Biochemist: The target is a DUF5615 domain-containing protein from Pseudomonadota: MKFKLDENIGSLGKSVLEADGHDVMTVAEQKLSGSPDDLLYRVCRDEDRVLVTLDHDFGHVLRFPPEAVAGIVILESPGRLTPQAITARMTELAALLRVRPIDRELWIVEPGRVRIRERS

The starting minibinder is: MKEILKSMSKEEILEEIFDFIKEVTGLPDYRVEDILHALINIMKNGKGPGVRFVDLNGNLVTQKEFDKLVDKVWKKLEKYLGLSDEELIKLIN

The predicted pose of the binder on its target:
Amino acid sequence: MKFKLDENIGSLGKSVLEADGHDVMTVAEQKLSGSPDDLLYRVCRDEDRVLVTLDHDFGHVLRFPPEAVAGIVILESPGRLTPQAITARMTELAALLRVRPIDRELWIVEPGRVRIRERS
Amino acid sequence: MKEILKSMSKEEILEEIFDFIKEVTGLPDYRVEDILHALINIMKNGKGPGVRFVDLNGNLVTQKEFDKLVDKVWKKLEKYLGLSDEELIKLIN
């Protein structure tokens, strides 16, 4: 599948998805770091990429409908999202993607489970 | 309350519902969005909350507490807005 990773997700997180054969771009590689959330959302829509982010603002039901993009993934952890926690969430994302695709849904990846807001 | 609702856009109605959920549940905004999504899904499709919890193998994990919370919020929202179940289902159509 095709992904766009937030600038806060490191090269290890990118490598986790690439190891499973996914097409992965980062915000930094496209010189989009610091872009407004609305611009990043539109870029993901136009490129048909699933957005992977740490920013809960992309979970706003009216502002960022996941149905209009390939999908949205928010990485979540109790406490601070360290680089190790981000990599663990990316590994968990990859694990679920091996058994089912994301299709115009919102996934919130928590330790050991995923909350899925299904396509309406 | 029905008269006030007639003057509101769909977006304004949904923001009022968001604020209501936050007040009655005390949850952080991202959890309130889960409940709001569930209410919208019921209103549009007449089906369950449209939010699932899965493990890393894709198996369903505890969902009963979320479903009960959505039902509780729905009933409180009916009372708050002064709407029947049927009227609430059609609120944003």

Structural biologist: All structures and binding effects here are computed estimates that experiments would have to confirm.

Biochemist: What do the binder replacements p.His37Arg and p.Arg52Met do?

Structural biologist: His37 touches target Arg117 and hydrogen-bonds to the Glu118 backbone; Arg52 pairs backbones with target Ile116 and salt-bridges Glu118. The design scores far below the start, with no reliable binding arrangement. Disturbing both links to Glu118 may be responsible.

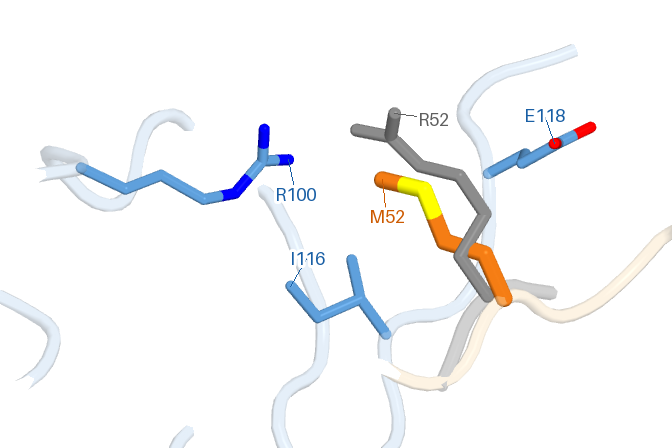
Binder p.Arg52Met, old side chain gray and new orange, with target Arg100, Ile116 and Glu118 in blue. Here and below, any dashes link polar atoms that lie close in one sampled model; the description keeps to bonds found in a majority of the models.

Biochemist: What about p.Tyr30Glu with p.Phe53Ile?

Structural biologist: Tyr30, in helix 3, contacts target His56, Glu76 and Arg115; Phe53, on the strand, contacts target Arg113 and Arg115. The modelled interface improves greatly, making this the current lead. Glu30 retains His56 and a backbone bond to target Arg117, while Ile53 only grazes the target. An acid may suit these arginines despite nearby Glu76, but either replacement could drive the gain.

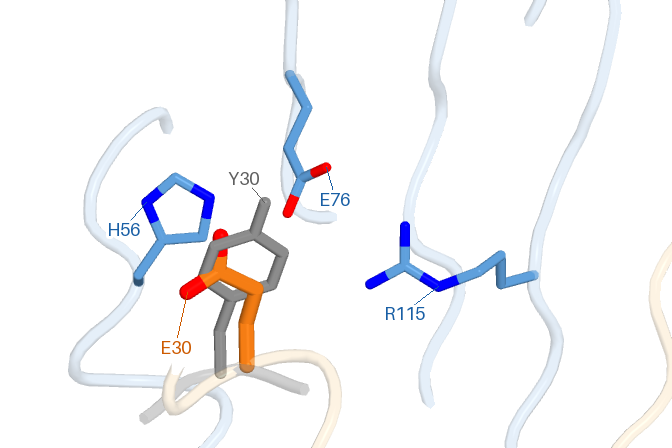
Binder p.Tyr30Glu with target His56, Glu76 and Arg115.

Biochemist: And p.Val54Gln with p.Asp55Tyr?

Structural biologist: Val54 rests against target Leu96 and Val114, pairing backbones with the latter; Asp55 makes little contact. Predicted affinity falls sharply, and the binder's placement becomes uncertain. Polar glutamine probably suits that hydrophobic patch badly, though the tyrosine may contribute.

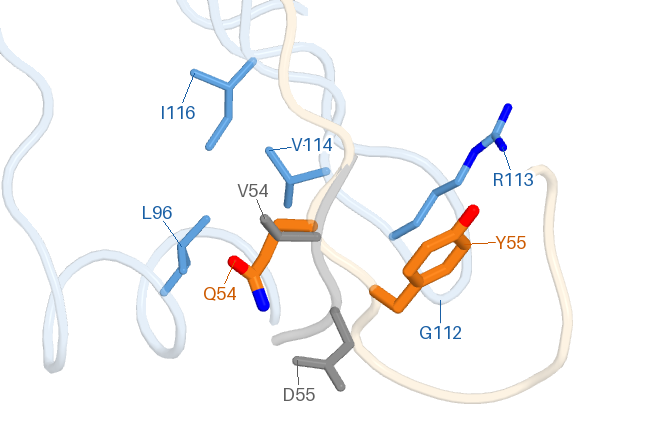
Binder p.Val54Gln and p.Asp55Tyr with target Leu96, Arg113 and Val114.

Biochemist: How do p.Arg31Asp and p.Thr62Tyr fare?

Structural biologist: Arg31 salt-bridges target Glu110 but lies against Arg115; Thr62 hydrogen-bonds to target Arg113. This is a poorer predicted binder than the current lead. Asp31 bridges to Arg115 and Tyr62 leans on Arg113, apparently without compensating for the lost bonds.

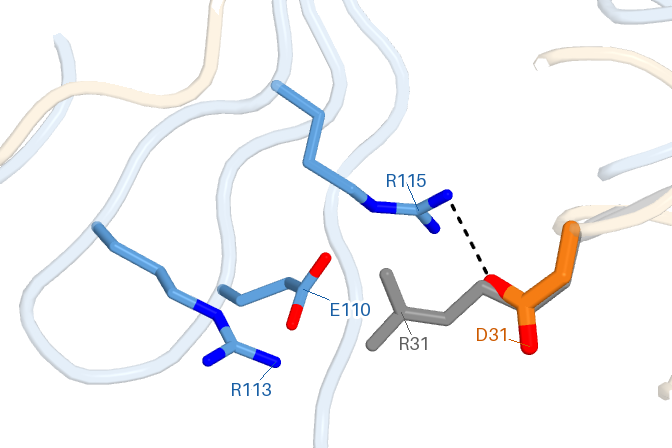
Binder p.Arg31Asp with target Glu110, Arg113 and Arg115.

Biochemist: What happens with p.Arg52Tyr and p.Leu56Phe?

Structural biologist: Arg52 salt-bridges target Glu118, and Leu56, in a loop, touches target Glu92 and Gly112. The design underperforms badly in silico. Tyr52 hydrogen-bonds to target Arg100 and Glu118, and Phe56 also reaches target Arg113 and Val114. The missing salt bridge or the loop's added bulk may outweigh these contacts.

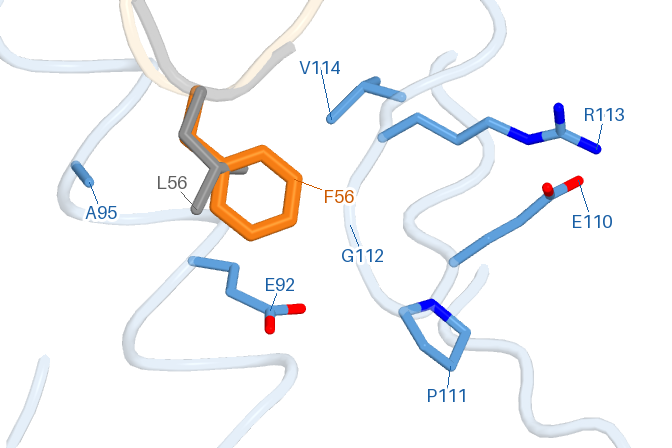
Binder p.Leu56Phe with target Glu92, Gly112, Arg113 and Val114.

Biochemist: And p.His37Glu with p.Leu56Tyr?

Structural biologist: His37 bonds to the target's Glu118 backbone, and Leu56 meets target Glu92 and Gly112. The design scores far below the current lead. Glu37 touches target Val61 and Arg117 but loses that bond, a plausible cost. Tyr56 adds hydrogen bonds to target Glu92 and the Glu110 and Gly112 backbones without rescuing the design.

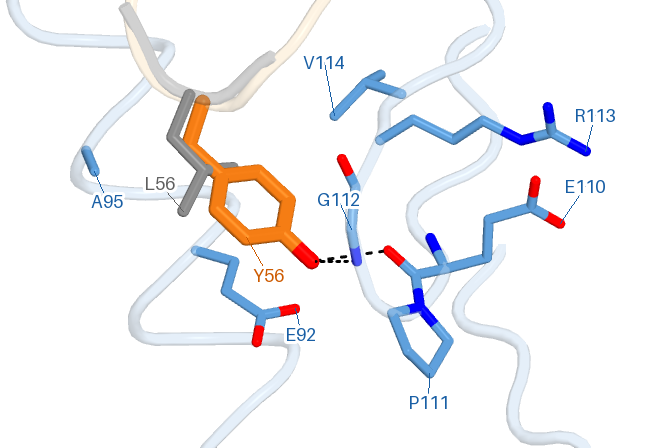
Binder p.Leu56Tyr with target Glu92, Glu110 and Gly112.

Biochemist: What about p.Glu33Tyr and p.Asp55Gln?

Structural biologist: Glu33 lightly brushes target Gly59 through Val61 and Arg117; Asp55 skims target Leu96, Gly112 and Arg113. Predicted affinity falls steeply, and no dependable complex emerges. Such faint original contacts don't explain the loss.

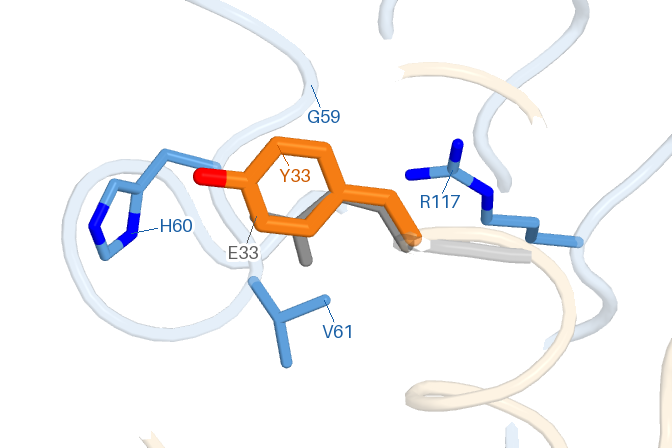
Binder p.Glu33Tyr with target Gly59, His60, Val61 and Arg117.

Biochemist: How about p.His37Gln with p.Gly50Ala?

Structural biologist: Both original residues hydrogen-bond to the backbone of target Glu118. The modelled interface deteriorates severely. Gln37 touches target Val61 and Arg117, Ala50 makes only glancing contact, and both bonds disappear, suggesting that holding this backbone matters.

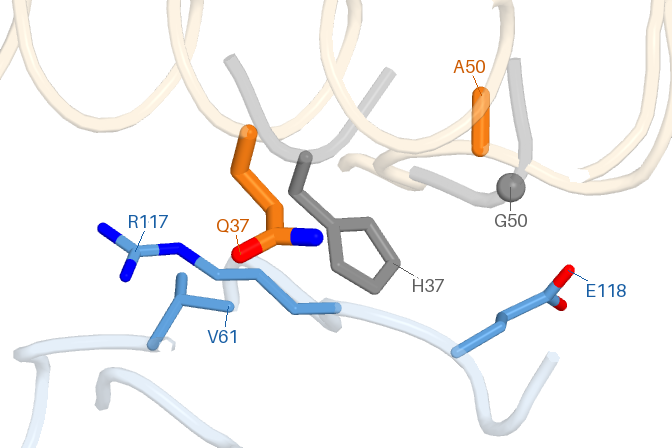
Binder p.His37Gln and p.Gly50Ala with target Val61, Arg117 and Glu118.

Biochemist: And p.Val54Leu with p.Leu56Val?

Structural biologist: Val54 contacts target Leu96 and Val114; Leu56 contacts target Glu92 and Gly112. The design scores about level with the current lead, which stays. Leu54 keeps its backbone pairing and touches target Leu96, Arg100 and Ile116, while Val56 retains both partners. Modest aliphatic changes seem tolerated.

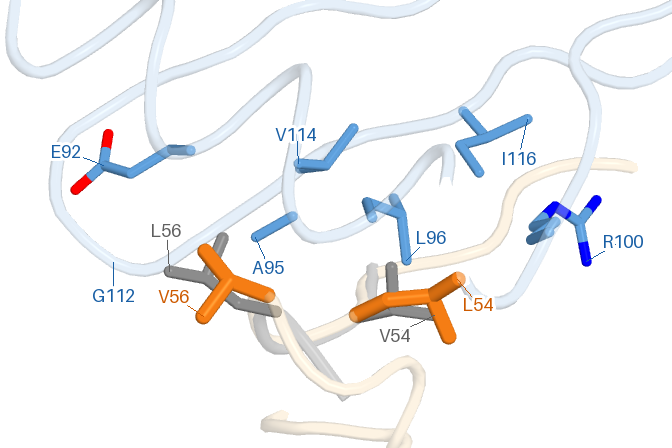
Binder p.Val54Leu and p.Leu56Val with target Glu92, Leu96, Val114 and Ile116.

Biochemist: What do p.Arg31Glu and p.Asn41Met do?

Structural biologist: Arg31 bridges to target Glu110 beside Arg115, and Asn41 scarcely reaches target Ser120. Predicted affinity is essentially unchanged, and neither replacement is kept. Glu31 has no persistent partner, while Met41 rests on Ser120. Relieving repulsion from Arg115 may offset losing the bridge.

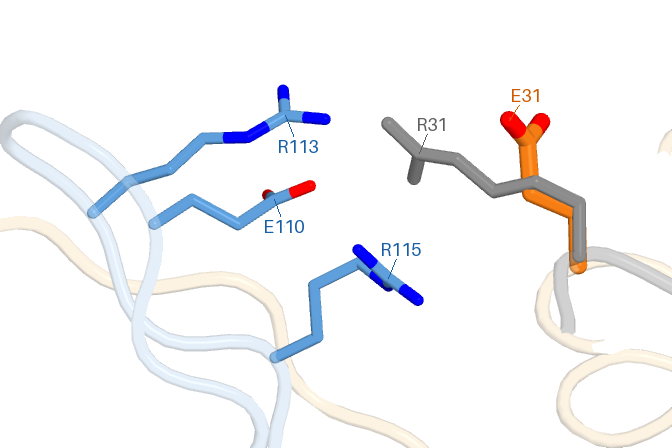
Binder p.Arg31Glu with target Glu110, Arg113 and Arg115.

Biochemist: And p.Leu39Phe with p.Phe66Tyr?

Structural biologist: These positions, in helices 3 and 4, make no lasting target contact. The design underperforms in silico. The new residues make none either, so the contacts offer no explanation; the binder's own packing might suffer.

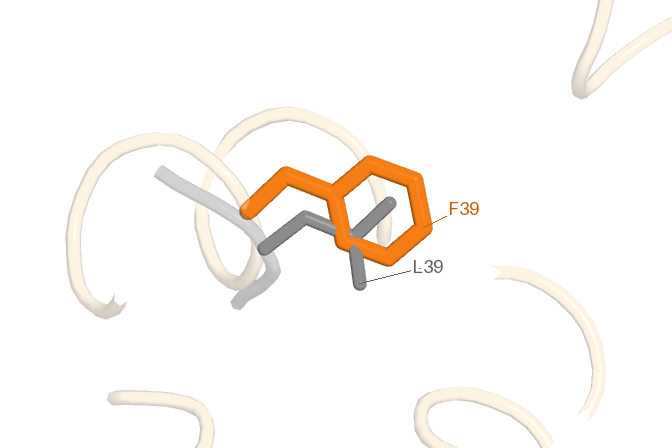
Binder p.Leu39Phe, with no target residue close enough to draw.

Biochemist: How do p.Glu33Thr and p.Thr62Asp fare?

Structural biologist: Glu33 only skirts the target, and Thr62 hydrogen-bonds to target Arg113. This design scores above the current lead and replaces it. Thr33 settles against target Arg117, Asp62 salt-bridges Arg113, and binder Leu36 and Ile40 now meet target Val61. Charge pairing and closer seating of helix 3 could both help.

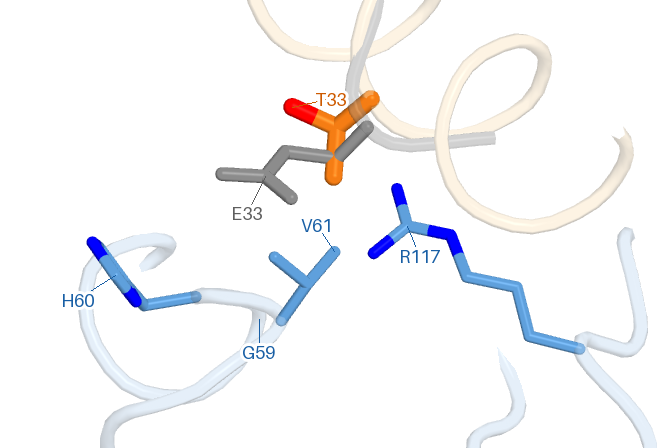
Binder p.Glu33Thr with target Gly59, His60, Val61 and Arg117.

Biochemist: What about p.Glu30Asp with p.Asn41Phe?

Structural biologist: Glu30 contacts target His56 and Arg117, near Glu76; Asn41 hardly meets target Ser120. Predicted affinity rises, and both replacements enter the current lead. Asp30 adds a salt bridge to target Arg115, and Phe41 lies along target Glu118, Arg119 and Ser120. The shorter acid may align better while the ring covers the target's tail, though their contributions aren't separated.

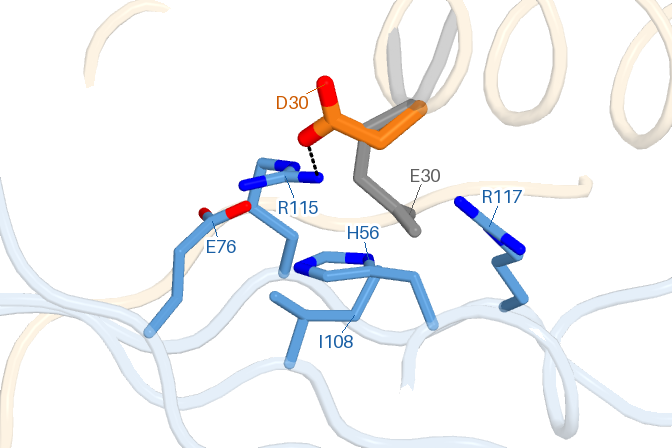
Binder p.Glu30Asp with target His56, Glu76, Arg115 and Arg117.

Biochemist: And p.His37Glu with p.Val54Met?

Structural biologist: His37 holds the target's Glu118 backbone, and Val54 now contacts target Leu96, Val114 and Ile116. The result is a much poorer predicted binder. Glu37 again loses the hydrogen bond; Met54 keeps its backbone pairing but shifts from Leu96 and Val114 toward target Arg100. Either loss could matter.

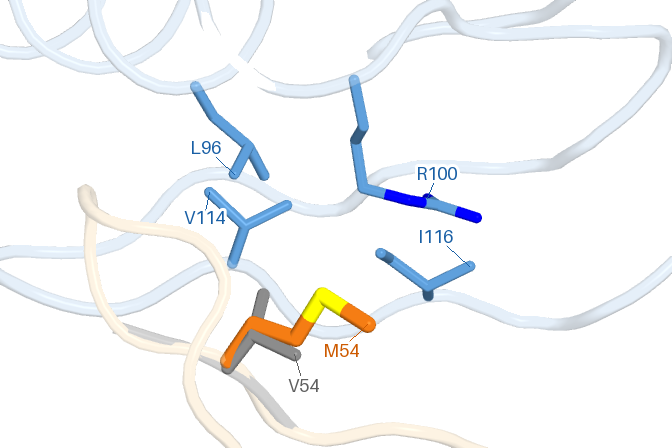
Binder p.Val54Met with target Leu96, Arg100, Val114 and Ile116.

Biochemist: What happens with p.Asp30Phe and p.Leu56His?

Structural biologist: Asp30 salt-bridges target Arg115, and Leu56 touches target Glu92 and Gly112. The design scores below the current lead. Phe30 contacts target His56 and Glu76 without the bridge, while His56 moves to target Ala95 and the Leu96 backbone. That fits a preference for an acid at binder position 30, without isolating it.

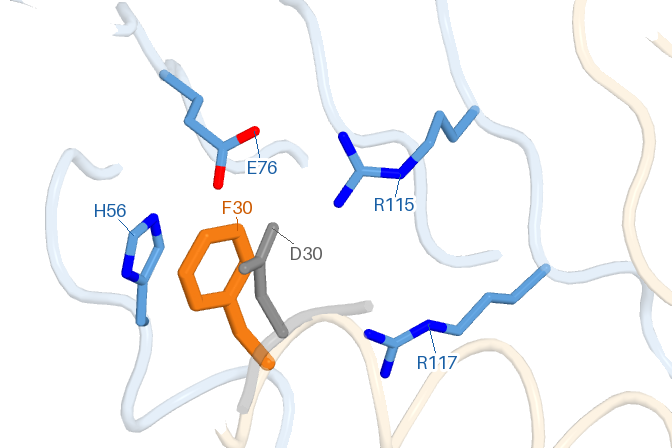
Binder p.Asp30Phe with target His56, Glu76, Arg115 and Arg117.

Biochemist: How about p.Gly50His with p.Ile53Glu?

Structural biologist: Gly50 pairs backbones with target Glu118, and Ile53 leans on target Arg113. Predicted affinity falls heavily, leaving no trustworthy docked structure. As with alanine, a side chain at position 50 may disrupt the pairing, though Glu53 could share the blame.

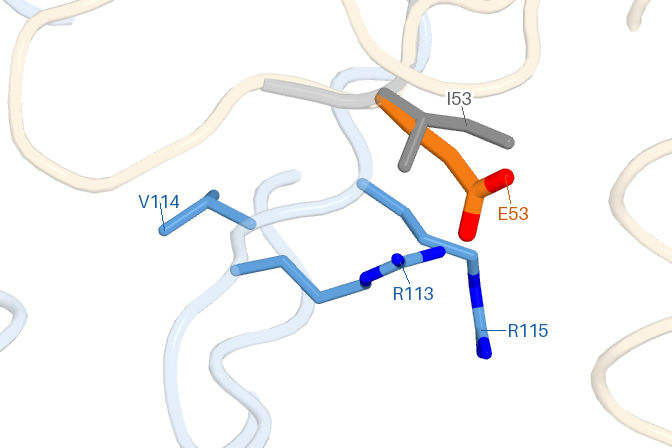
Binder p.Ile53Glu with target Arg113, Val114 and Arg115.

Biochemist: And p.Ile40Leu with p.Leu56Ile?

Structural biologist: Ile40 touches target Val61; Leu56 touches target Glu92 and Gly112. The design roughly matches the current lead in silico and isn't adopted. Leu40 loosens from Val61, and Ile56 trades Gly112 for target Ala95. Similar size and chemistry probably cushion the change.

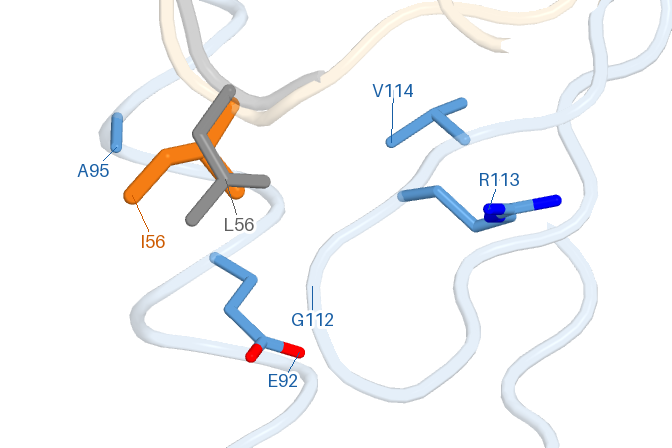
Binder p.Leu56Ile with target Glu92, Ala95 and Gly112.

Biochemist: Which design is best overall?

Structural biologist: The one carrying p.Tyr30Asp, p.Glu33Thr, p.Asn41Phe, p.Phe53Ile and p.Thr62Asp relative to the start. It scores far above that design, with a confidently predicted interface.

Its sequence is: MKEILKSMSKEEILEEIFDFIKEVTGLPDDRVTDILHALIFIMKNGKGPGVRIVDLNGNLVDQKEFDKLVDKVWKKLEKYLGLSDEELIKLIN

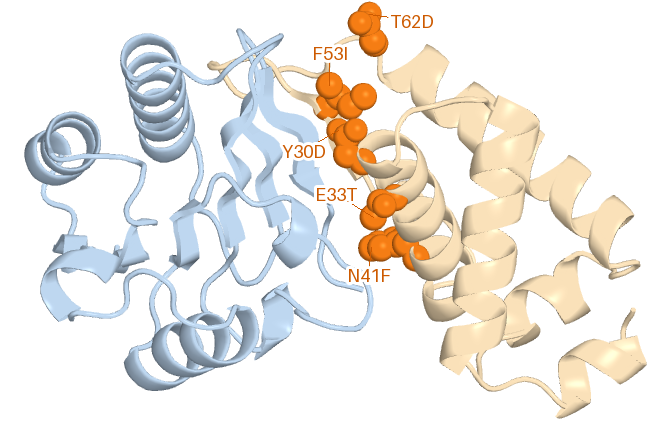
The final complex, target pale blue and binder pale orange, with side chains that differ from the start as orange spheres.

Biochemist: So what does this target want from a binder?

Structural biologist: The predictions favor acids facing its arginine-rich strand: binder Asp30 and Asp34 at target Arg115, Asp34 also at Arg117, and binder Asp62 at target Arg113. They favor backbone pairing from binder Gly50, Arg52 and Val54 to target Glu118, Ile116 and Val114, with binder His37 and the Arg52 side chain also securing Glu118. Around these, the preferred binder has small Thr33, aromatic Phe41 and branched aliphatic residues at 40, 53, 54 and 56.

Because replacements come in pairs, individual preferences remain inferences. Still, the predictions argue against replacing binder His37, Gly50 or Arg52, placing rings at 30, 33, 56 or 62, putting glutamine or methionine at 54, or enlarging Leu39 and Phe66 together. They favor adding contacts while keeping the backbone bonds and the hold on target Glu118 intact.